A site that mixes nonpolar side chains with charged ones poses a double problem: a binder must cover the greasy surface without stranding the charges away from water or a partner. The site on this target, a putative restriction endonuclease domain-containing protein from Actinomycetes, was of that kind, with isoleucine, valine and proline lying among acidic and basic residues.

Target sequence: MLMLRLLERSLRPPEEFLVAREMTVTLGLRQRPEPDILIVRRSAFTAKTTSFKPEDVHLAVEVVSDESRERDRTTKPIKYSDAGIRHFWRVEQEDALPVVYTFELEPSVRAYVPTGIHRKRLRTSIGFDVDIDLDLEAAAR

Starting binder, a nanobody: QLQLVESGGGLVQAGGSMRLSCAASRNDDLFVVGWHRQAPGKQRELVAKIIGGRIVYADSVKGRFTISRDNTKNTVYLQMNSLKVEDTAVYYCAAILEYEPGLYWGQGTQVTVSS

Computed backbone of the complex, before any changes:
């Protein structure tokens, strides 16, 4: 909960993109996963939008819980990379501190390649620069 | 760093079988490991991969090829059965480590299926 609020408030993509929560991505007839946070093309979000197409998704983020650990580490990333979603982040906690694992799609093998492990500060590029202080205590204030 | 060395390729008659091996210099961080192939004049394509403990096959090889790994030998195998002439290609081992950036490839091994 607090981690999702931190990320949602701290992500500042260019105007062509939108940060979304509680929205599904339609991968197929029976495949509509719901990433914890999405960055999508702004044009894909209209009054009629109930789910996003994977080609409109720029980033999918999963915040790992004990209950969802294996799905967030294997099942969901495989589905997202198979669908062609360019950027994926997995957020975990170590000793109650956030750790962000970042990944980028490698089209030649259709799988995510790790691009970094981020503690205290998330500095990366996903077609635009991201620089986020991962301080949950500051975010709670 | 990761090094991948393929072996086991060669000439085989259509309908025959062959096993390819990929020796990895490490095995404790492999998140994705798999086989790709490139026929003359064609793009490199996926054959089979193991990703997070799941196995994925290309449609063209399902039921005929089996990927497996032996962690005690740091080796990934591709068992190829019911081989067809169209399986002729250079076969490449590929890997992605869980905690380090990079996509790693072997040098490739030639498989030639004769009619």
């Amino acid at each position: 909960m607090l981690m999702l609020r931190l990320l949602e408030r701290s992500l500042r993509p260019p105007e062509e993109f939108l940060v979304a929560r509680e929205m599904t991505v339609t991968l197929g007839l029976r495949q509509r996963p719901e990433p914890d946070i999405l960055i999508v093309r702004r044009s894909a979000f209209t009054a009629k939008t109930t789910s996003f197409k994977p080609e409109d998704v720029h980033l999918a983020v999963e915040v790992v819980s004990d209950e969802s650990r294996e799905r967030d580490r294997t099942t969901k990333p495989i589905k997202y990379s198979d669908a062609g979603i360019r950027h994926f982040w997995r957020v975990e906690q170590e000793d109650a501190l956030p750790v962000v694992y970042t990944f980028e799609l490698e089209p030649s093998v259709r799988a995510y390649v790790p691009t970094g492990i981020h503690r205290k500060r998330l500095r990366t590029s996903i077609g635009f620069d991201v620089d986020i202080d991962l301080d949950l205590e500051a975010a709670a204030r | 760093q990761l090094q991948l060395v393929e072996s086991g390729g060669g000439l085989v008659q259509a309908g025959g079988s062959m096993r390819l091996s990929c020796a990895a210099s490490r095995n404790d961080d492999l998140f994705v490991v798999g086989w790709h192939r490139q026929a003359p004049g064609k793009q490199r394509e996926l054959v089979a991969k193991i990703i997070g403990g799941r196995i994925v096959y290309a449609d063209s090889v399902k039921g005929r090829f089996t990927i497996s790994r032996d962690n005690t030998k740091n080796t990934v195998y591709l068992q190829m059965n019911s081989l067809k002439v169209e399986d002729t290609a250079v076969y490449y081992c590929a890997a992605i480590l869980e905690y380090e950036p990079g996509l790693y490839w072997g040098q490739g091994t030639q498989v030639t299926v004769s009619s």

Every structure and every effect on binding described here was predicted by computation, not measured. Residues are numbered sequentially along each chain, not by an antibody scheme.

At the start, the binder's second complementarity-determining region (CDR2) laid Ile51 and Arg54 against target Ile78, on a helix. Binder Lys49 formed a salt bridge with target Asp82 and a hydrogen bond to the backbone of target Arg110. CDR3 covered the target's Glu106, Val109, Val113 and Pro114, and the binder's framework residues His36 and Trp105 also met that Val109. In each round, a script edited the best design so far, the incumbent.

## Round 1: Phe31Tyr/Tyr99Gln

Binder Phe31, in CDR1, had no steady contact, while Tyr99, in CDR3, rested against target Tyr101 and Ile117. With both replaced, predicted binding was stronger, and the variant became the incumbent.

The new Tyr31 grazed target Pro77, Ile78 and Tyr112, and Gln99 kept only a light touch on target Ile117. Binder His36 gained a hydrogen bond to the backbone of target Ser108. The pair may have let the nanobody seat itself differently, but neither edit could be credited alone.

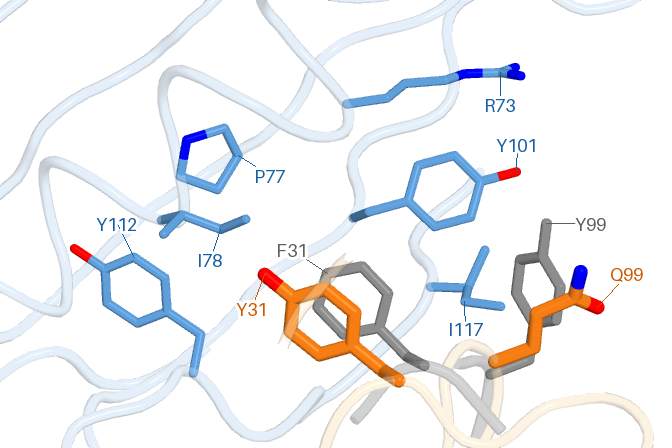
Phe31Tyr/Tyr99Gln, with old side chains in gray, new ones in orange, and target residues including Pro77, Ile78, Tyr101, Tyr112 and Ile117 in blue. Only one of the repeated predictions is pictured each time, with dashes for its possible hydrogen bonds; some don't hold up in repeat predictions, and the text doesn't count them.

## Round 2: Tyr31Val/Ile96Ala

Binder Tyr31 lightly touched target Pro77, Ile78 and Tyr112, and Ile96, in CDR3, lay against target Val113. Predicted affinity fell sharply when both were shortened. The variant could not be placed reliably on the target, perhaps because too much nonpolar surface had been removed.

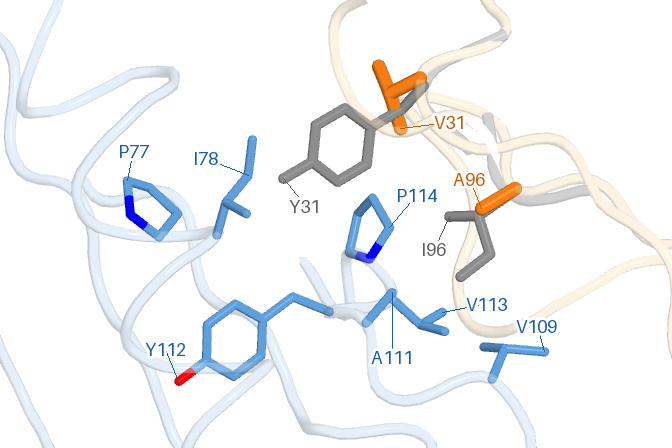
Tyr31Val/Ile96Ala laid onto the incumbent's pose, near target Ile78, Tyr112 and Val113.

## Round 3: Gly52Arg/Pro101Leu

The binder's Gly52, in CDR2, brushed target Ile78, and its Pro101, in CDR3, brushed target Pro114. This variant was predicted to bind far worse, and its position was uncertain. Arginine may have crowded the target helix, or losing proline may have loosened CDR3.

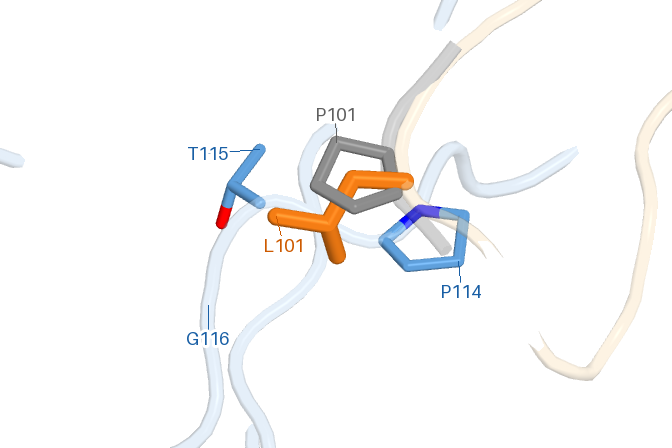
Pro101Leu beside target Pro114, Thr115 and Gly116.

## Round 4: Ile96Tyr/Gln99Leu

Both edits lay in CDR3, where Ile96 pressed on target Val113 and Gln99 just reached target Ile117. Predicted binding was much weaker. No dependable contacts emerged, though a tyrosine ring plausibly fitted poorly in the space that isoleucine had filled.

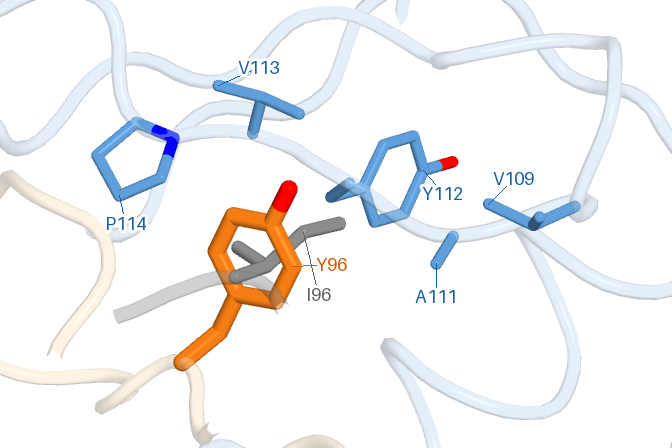
Ile96Tyr with target Val109, Val113 and Pro114.

## Round 5: Tyr31Arg/Leu103His

Binder Tyr31 skimmed target Pro77, Ile78 and Tyr112, while Leu103, in CDR3, sat against target Glu106 and Val109. The edits lowered predicted affinity and left the binding geometry unsettled. Both put more polar groups beside nonpolar surface, where shedding water may have cost more than it returned.

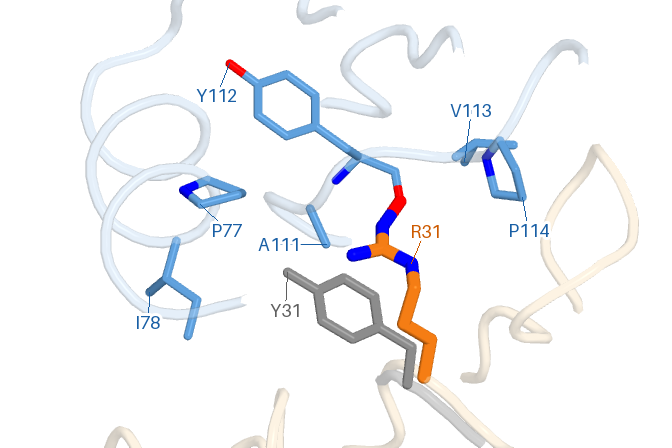
Tyr31Arg near target Pro77, Ile78 and Tyr112.

## Round 6: Ile96Met/Pro101Trp

In the binder's CDR3, Ile96 met target Val113, and Pro101 made slight contact with target Pro114. The edited nanobody was predicted to bind worse, with no trustworthy placement. Since both replacements were hydrophobic, a change in shape or loop stiffness seemed the likelier cause.

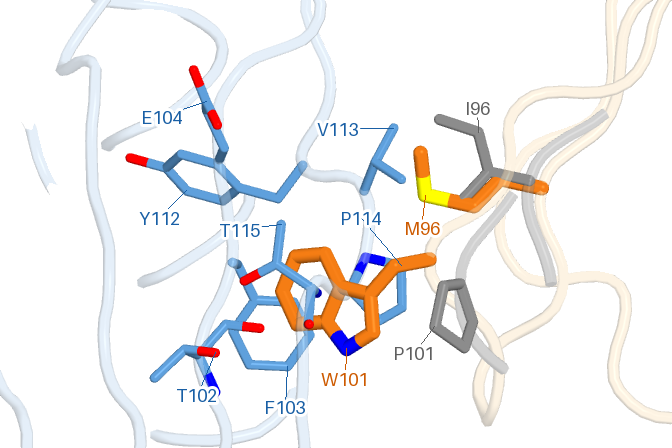
Ile96Met/Pro101Trp laid onto the incumbent's pose, with target residues including Phe103, Val113 and Pro114.

## Round 7: Asp29Gly/Gly52Ala

Binder Asp29, in CDR1, had no lasting contact, and Gly52 grazed target Ile78. Predicted affinity rose, and both edits were carried forward.

The new Gly29 still had no steady partner, and Ala52 touched target Ile78 only lightly, so the contacts did not explain the gain. Alanine may have steadied CDR2, or CDR1 may have benefited from more freedom or less charge.

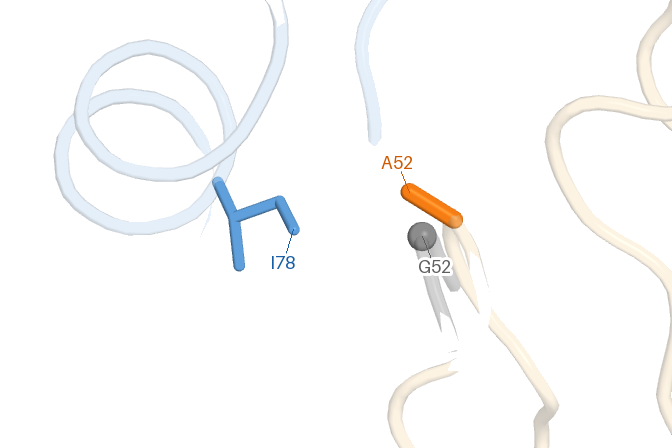
Gly52Ala beside target Ile78.

## Round 8: Tyr31Phe/Gln99Tyr

These edits restored two starting residues. Binder Tyr31 had been brushing target Pro77, Ile78 and Tyr112, and binder Gln99 now lightly met target Tyr101, Pro114 and Ile117. The reversal made predicted binding far weaker and gave no reliable complex. This agreed with round 1, but left open whether the hydroxyl at binder position 31, the glutamine at 99 or both mattered.

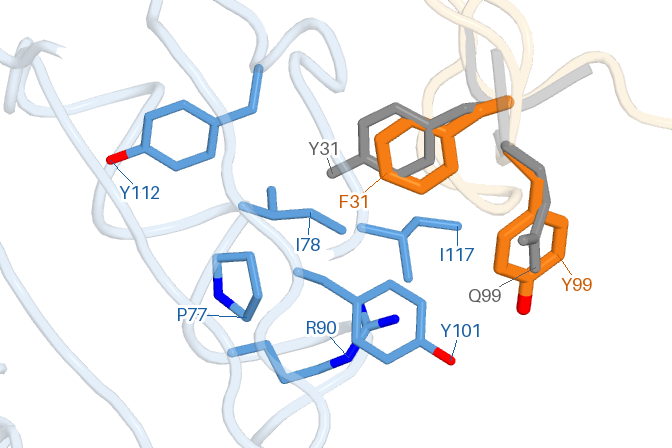
Tyr31Phe/Gln99Tyr with target Pro77, Ile78, Tyr101, Tyr112 and Ile117.

## Round 9: Ile51Val/Gly102Ser

Binder Ile51 leaned on target Ile78, and Gly102, in CDR3, just reached target Val113. A large fall in predicted affinity followed these small edits, and the new contacts could not be established. Valine may have been too short to pack well, or serine may have disturbed a turn that needed glycine.

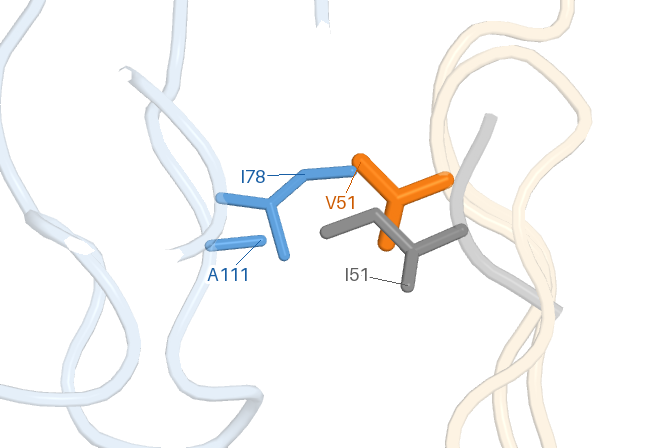
Ile51Val near target Ile78 and Ala111.

## Round 10: Leu30Ile

Leu30, in the binder's CDR1, made no steady contact with the target. Predicted binding was essentially unchanged by its replacement, and the incumbent stayed. Ile30 likewise found no partner, which probably explained the tolerance. Binder Arg54 gained a hydrogen bond to target Thr75, without evident benefit.

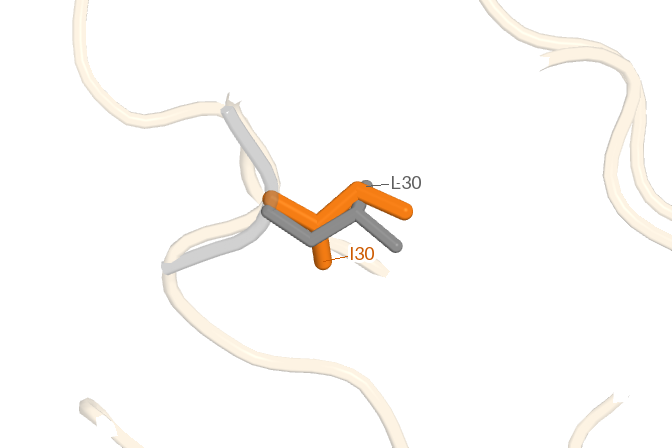
Leu30Ile, with no target residue close enough to be drawn.

## Round 11: Ala52Leu/Gly102Ser

The binder's Ala52 and Gly102 made glancing contacts with target Ile78 and Val113, respectively. The variant was predicted to bind much worse and had no well-defined position. Like arginine before it, leucine may have been too bulky at binder position 52. However, Gly102Ser was shared with round 9 and could have caused the loss on both occasions.

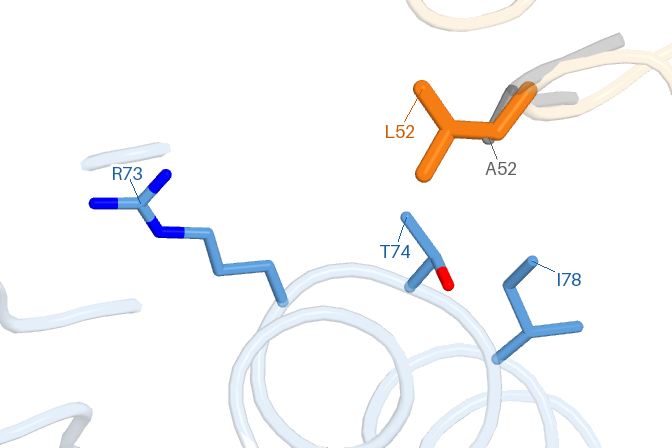
Ala52Leu near target Arg73, Thr74 and Ile78.

## Round 12: Tyr31Ile

Binder Tyr31, at the edge of target Pro77, Ile78 and Tyr112, was edited alone. Predicted affinity dropped steeply, and no convincing arrangement remained. This isolated the position as important despite its light contacts. A branched aliphatic side chain apparently could not stand in for the flat, hydroxyl-bearing ring.

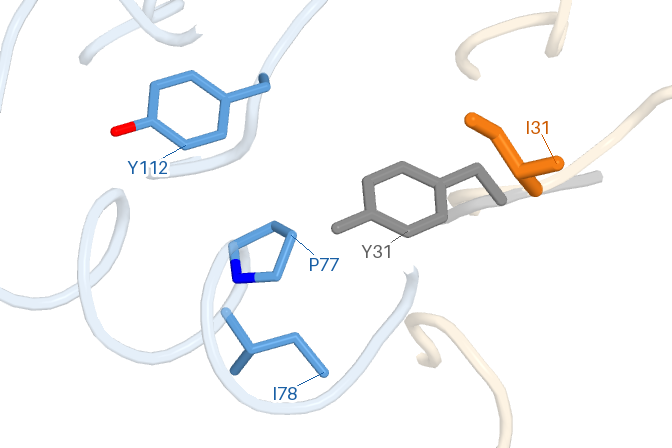
Tyr31Ile with target Pro77, Ile78 and Tyr112.

## Round 13: Ile96Tyr/Glu100Tyr

Within CDR3, Ile96 now nestled against both target Val109 and Val113, while Glu100 skimmed target Pro114. With two tyrosines there, predicted binding was far weaker and the placement doubtful. As in round 4, crowding at binder position 96 was plausible, although the second edit again prevented a firm assignment.

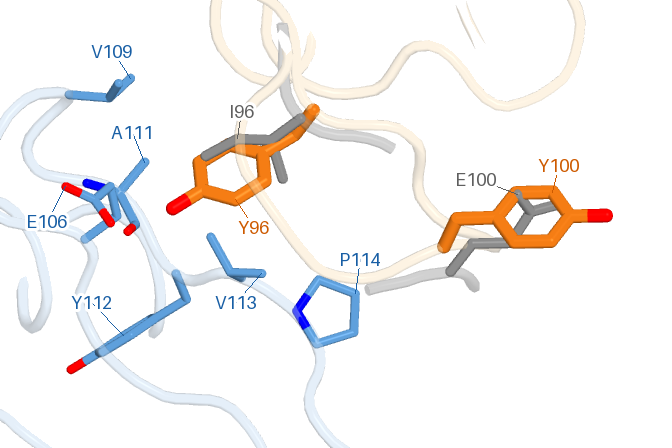
Ile96Tyr/Glu100Tyr laid onto the incumbent's pose, near target Val109, Val113 and Pro114.

## Round 14: Leu103Lys

Binder Leu103 lay against target Glu106 and Val109. With lysine in its place, the nanobody was predicted to bind far worse, and no contacts could be assigned with confidence. Leucine probably served to cover the valine and the carbon stem of the glutamate, a role that a possible salt bridge did not replace.

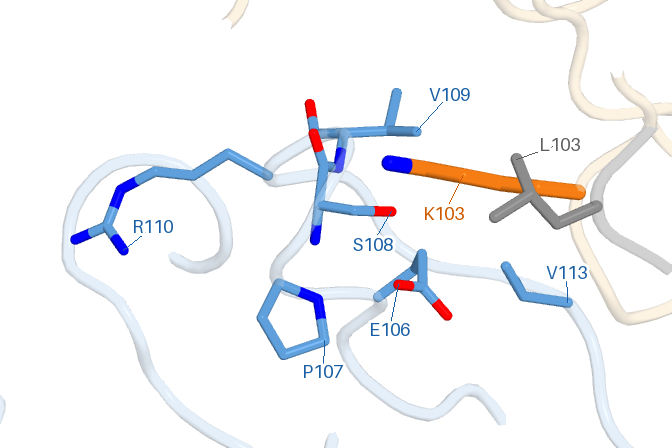
Leu103Lys laid onto the incumbent's pose, with target residues including Glu106, Val109 and Arg110.

## Round 15: Val56Asp

Val56, in the binder's CDR2, had no persistent target contact. Predicted affinity rose greatly with aspartate there, and this variant became the incumbent.

The new Asp56 lay near the like charge of target Asp82. Binder His36 lost its packing against target Val109, as did binder Arg54 against target Ile78. These changes did not explain the gain. In the resulting model, however, binder Arg54 formed a salt bridge with target Asp82, and the aspartate may have helped to orient that arginine.

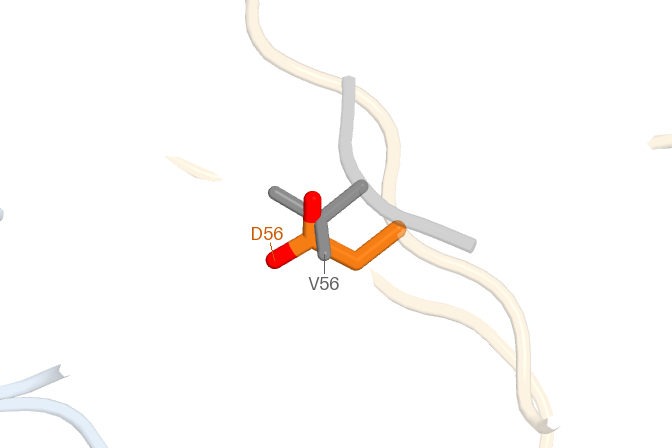
Val56Asp, with no target residue near enough to be shown.

## The resulting design

The best design, from round 15, carried Asp29Gly/Phe31Tyr/Gly52Ala/Val56Asp/Tyr99Gln. It was predicted to bind far better than the starting nanobody, with a confidently modelled interface.

Final sequence: QLQLVESGGGLVQAGGSMRLSCAASRNDGLYVVGWHRQAPGKQRELVAKIIAGRIDYADSVKGRFTISRDNTKNTVYLQMNSLKVEDTAVYYCAAILEQEPGLYWGQGTQVTVSS

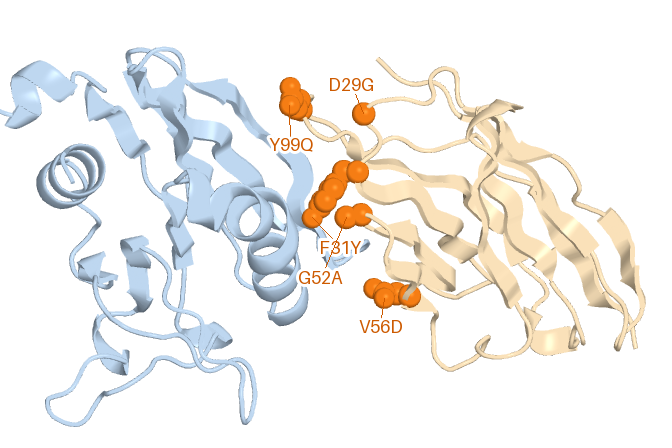
The whole final complex, with the target in pale blue, the binder in pale orange, and side chains that differ from the start as orange spheres.

## What the target asked of a binder

The predictions favored medium-sized aliphatic side chains at the core: binder Ile51 on target Ile78, binder Ile96 on target Val109 and Val113, and binder Leu103 on target Glu106 and Val109. Of these, only Leu103 was tested alone. Three polar binder residues, never edited, completed the interface. His36 hydrogen-bonded to the target backbone at Ser108, Lys49 did so at Val109 and Arg110, and Arg54 paired with target Asp82.

At the binder's rim, the predictions favored tyrosine at 31 and aspartate at 56, each supported by a single edit. Gln99, Gly29 and Ala52 were favored only as members of pairs.

The clearest things to avoid, by prediction, were lysine at binder position 103 and isoleucine at 31. Paired edits also argued, less directly, against bulk at 52, shortening Ile51, reshaping Ile96, and replacing Pro101 or Gly102 in CDR3.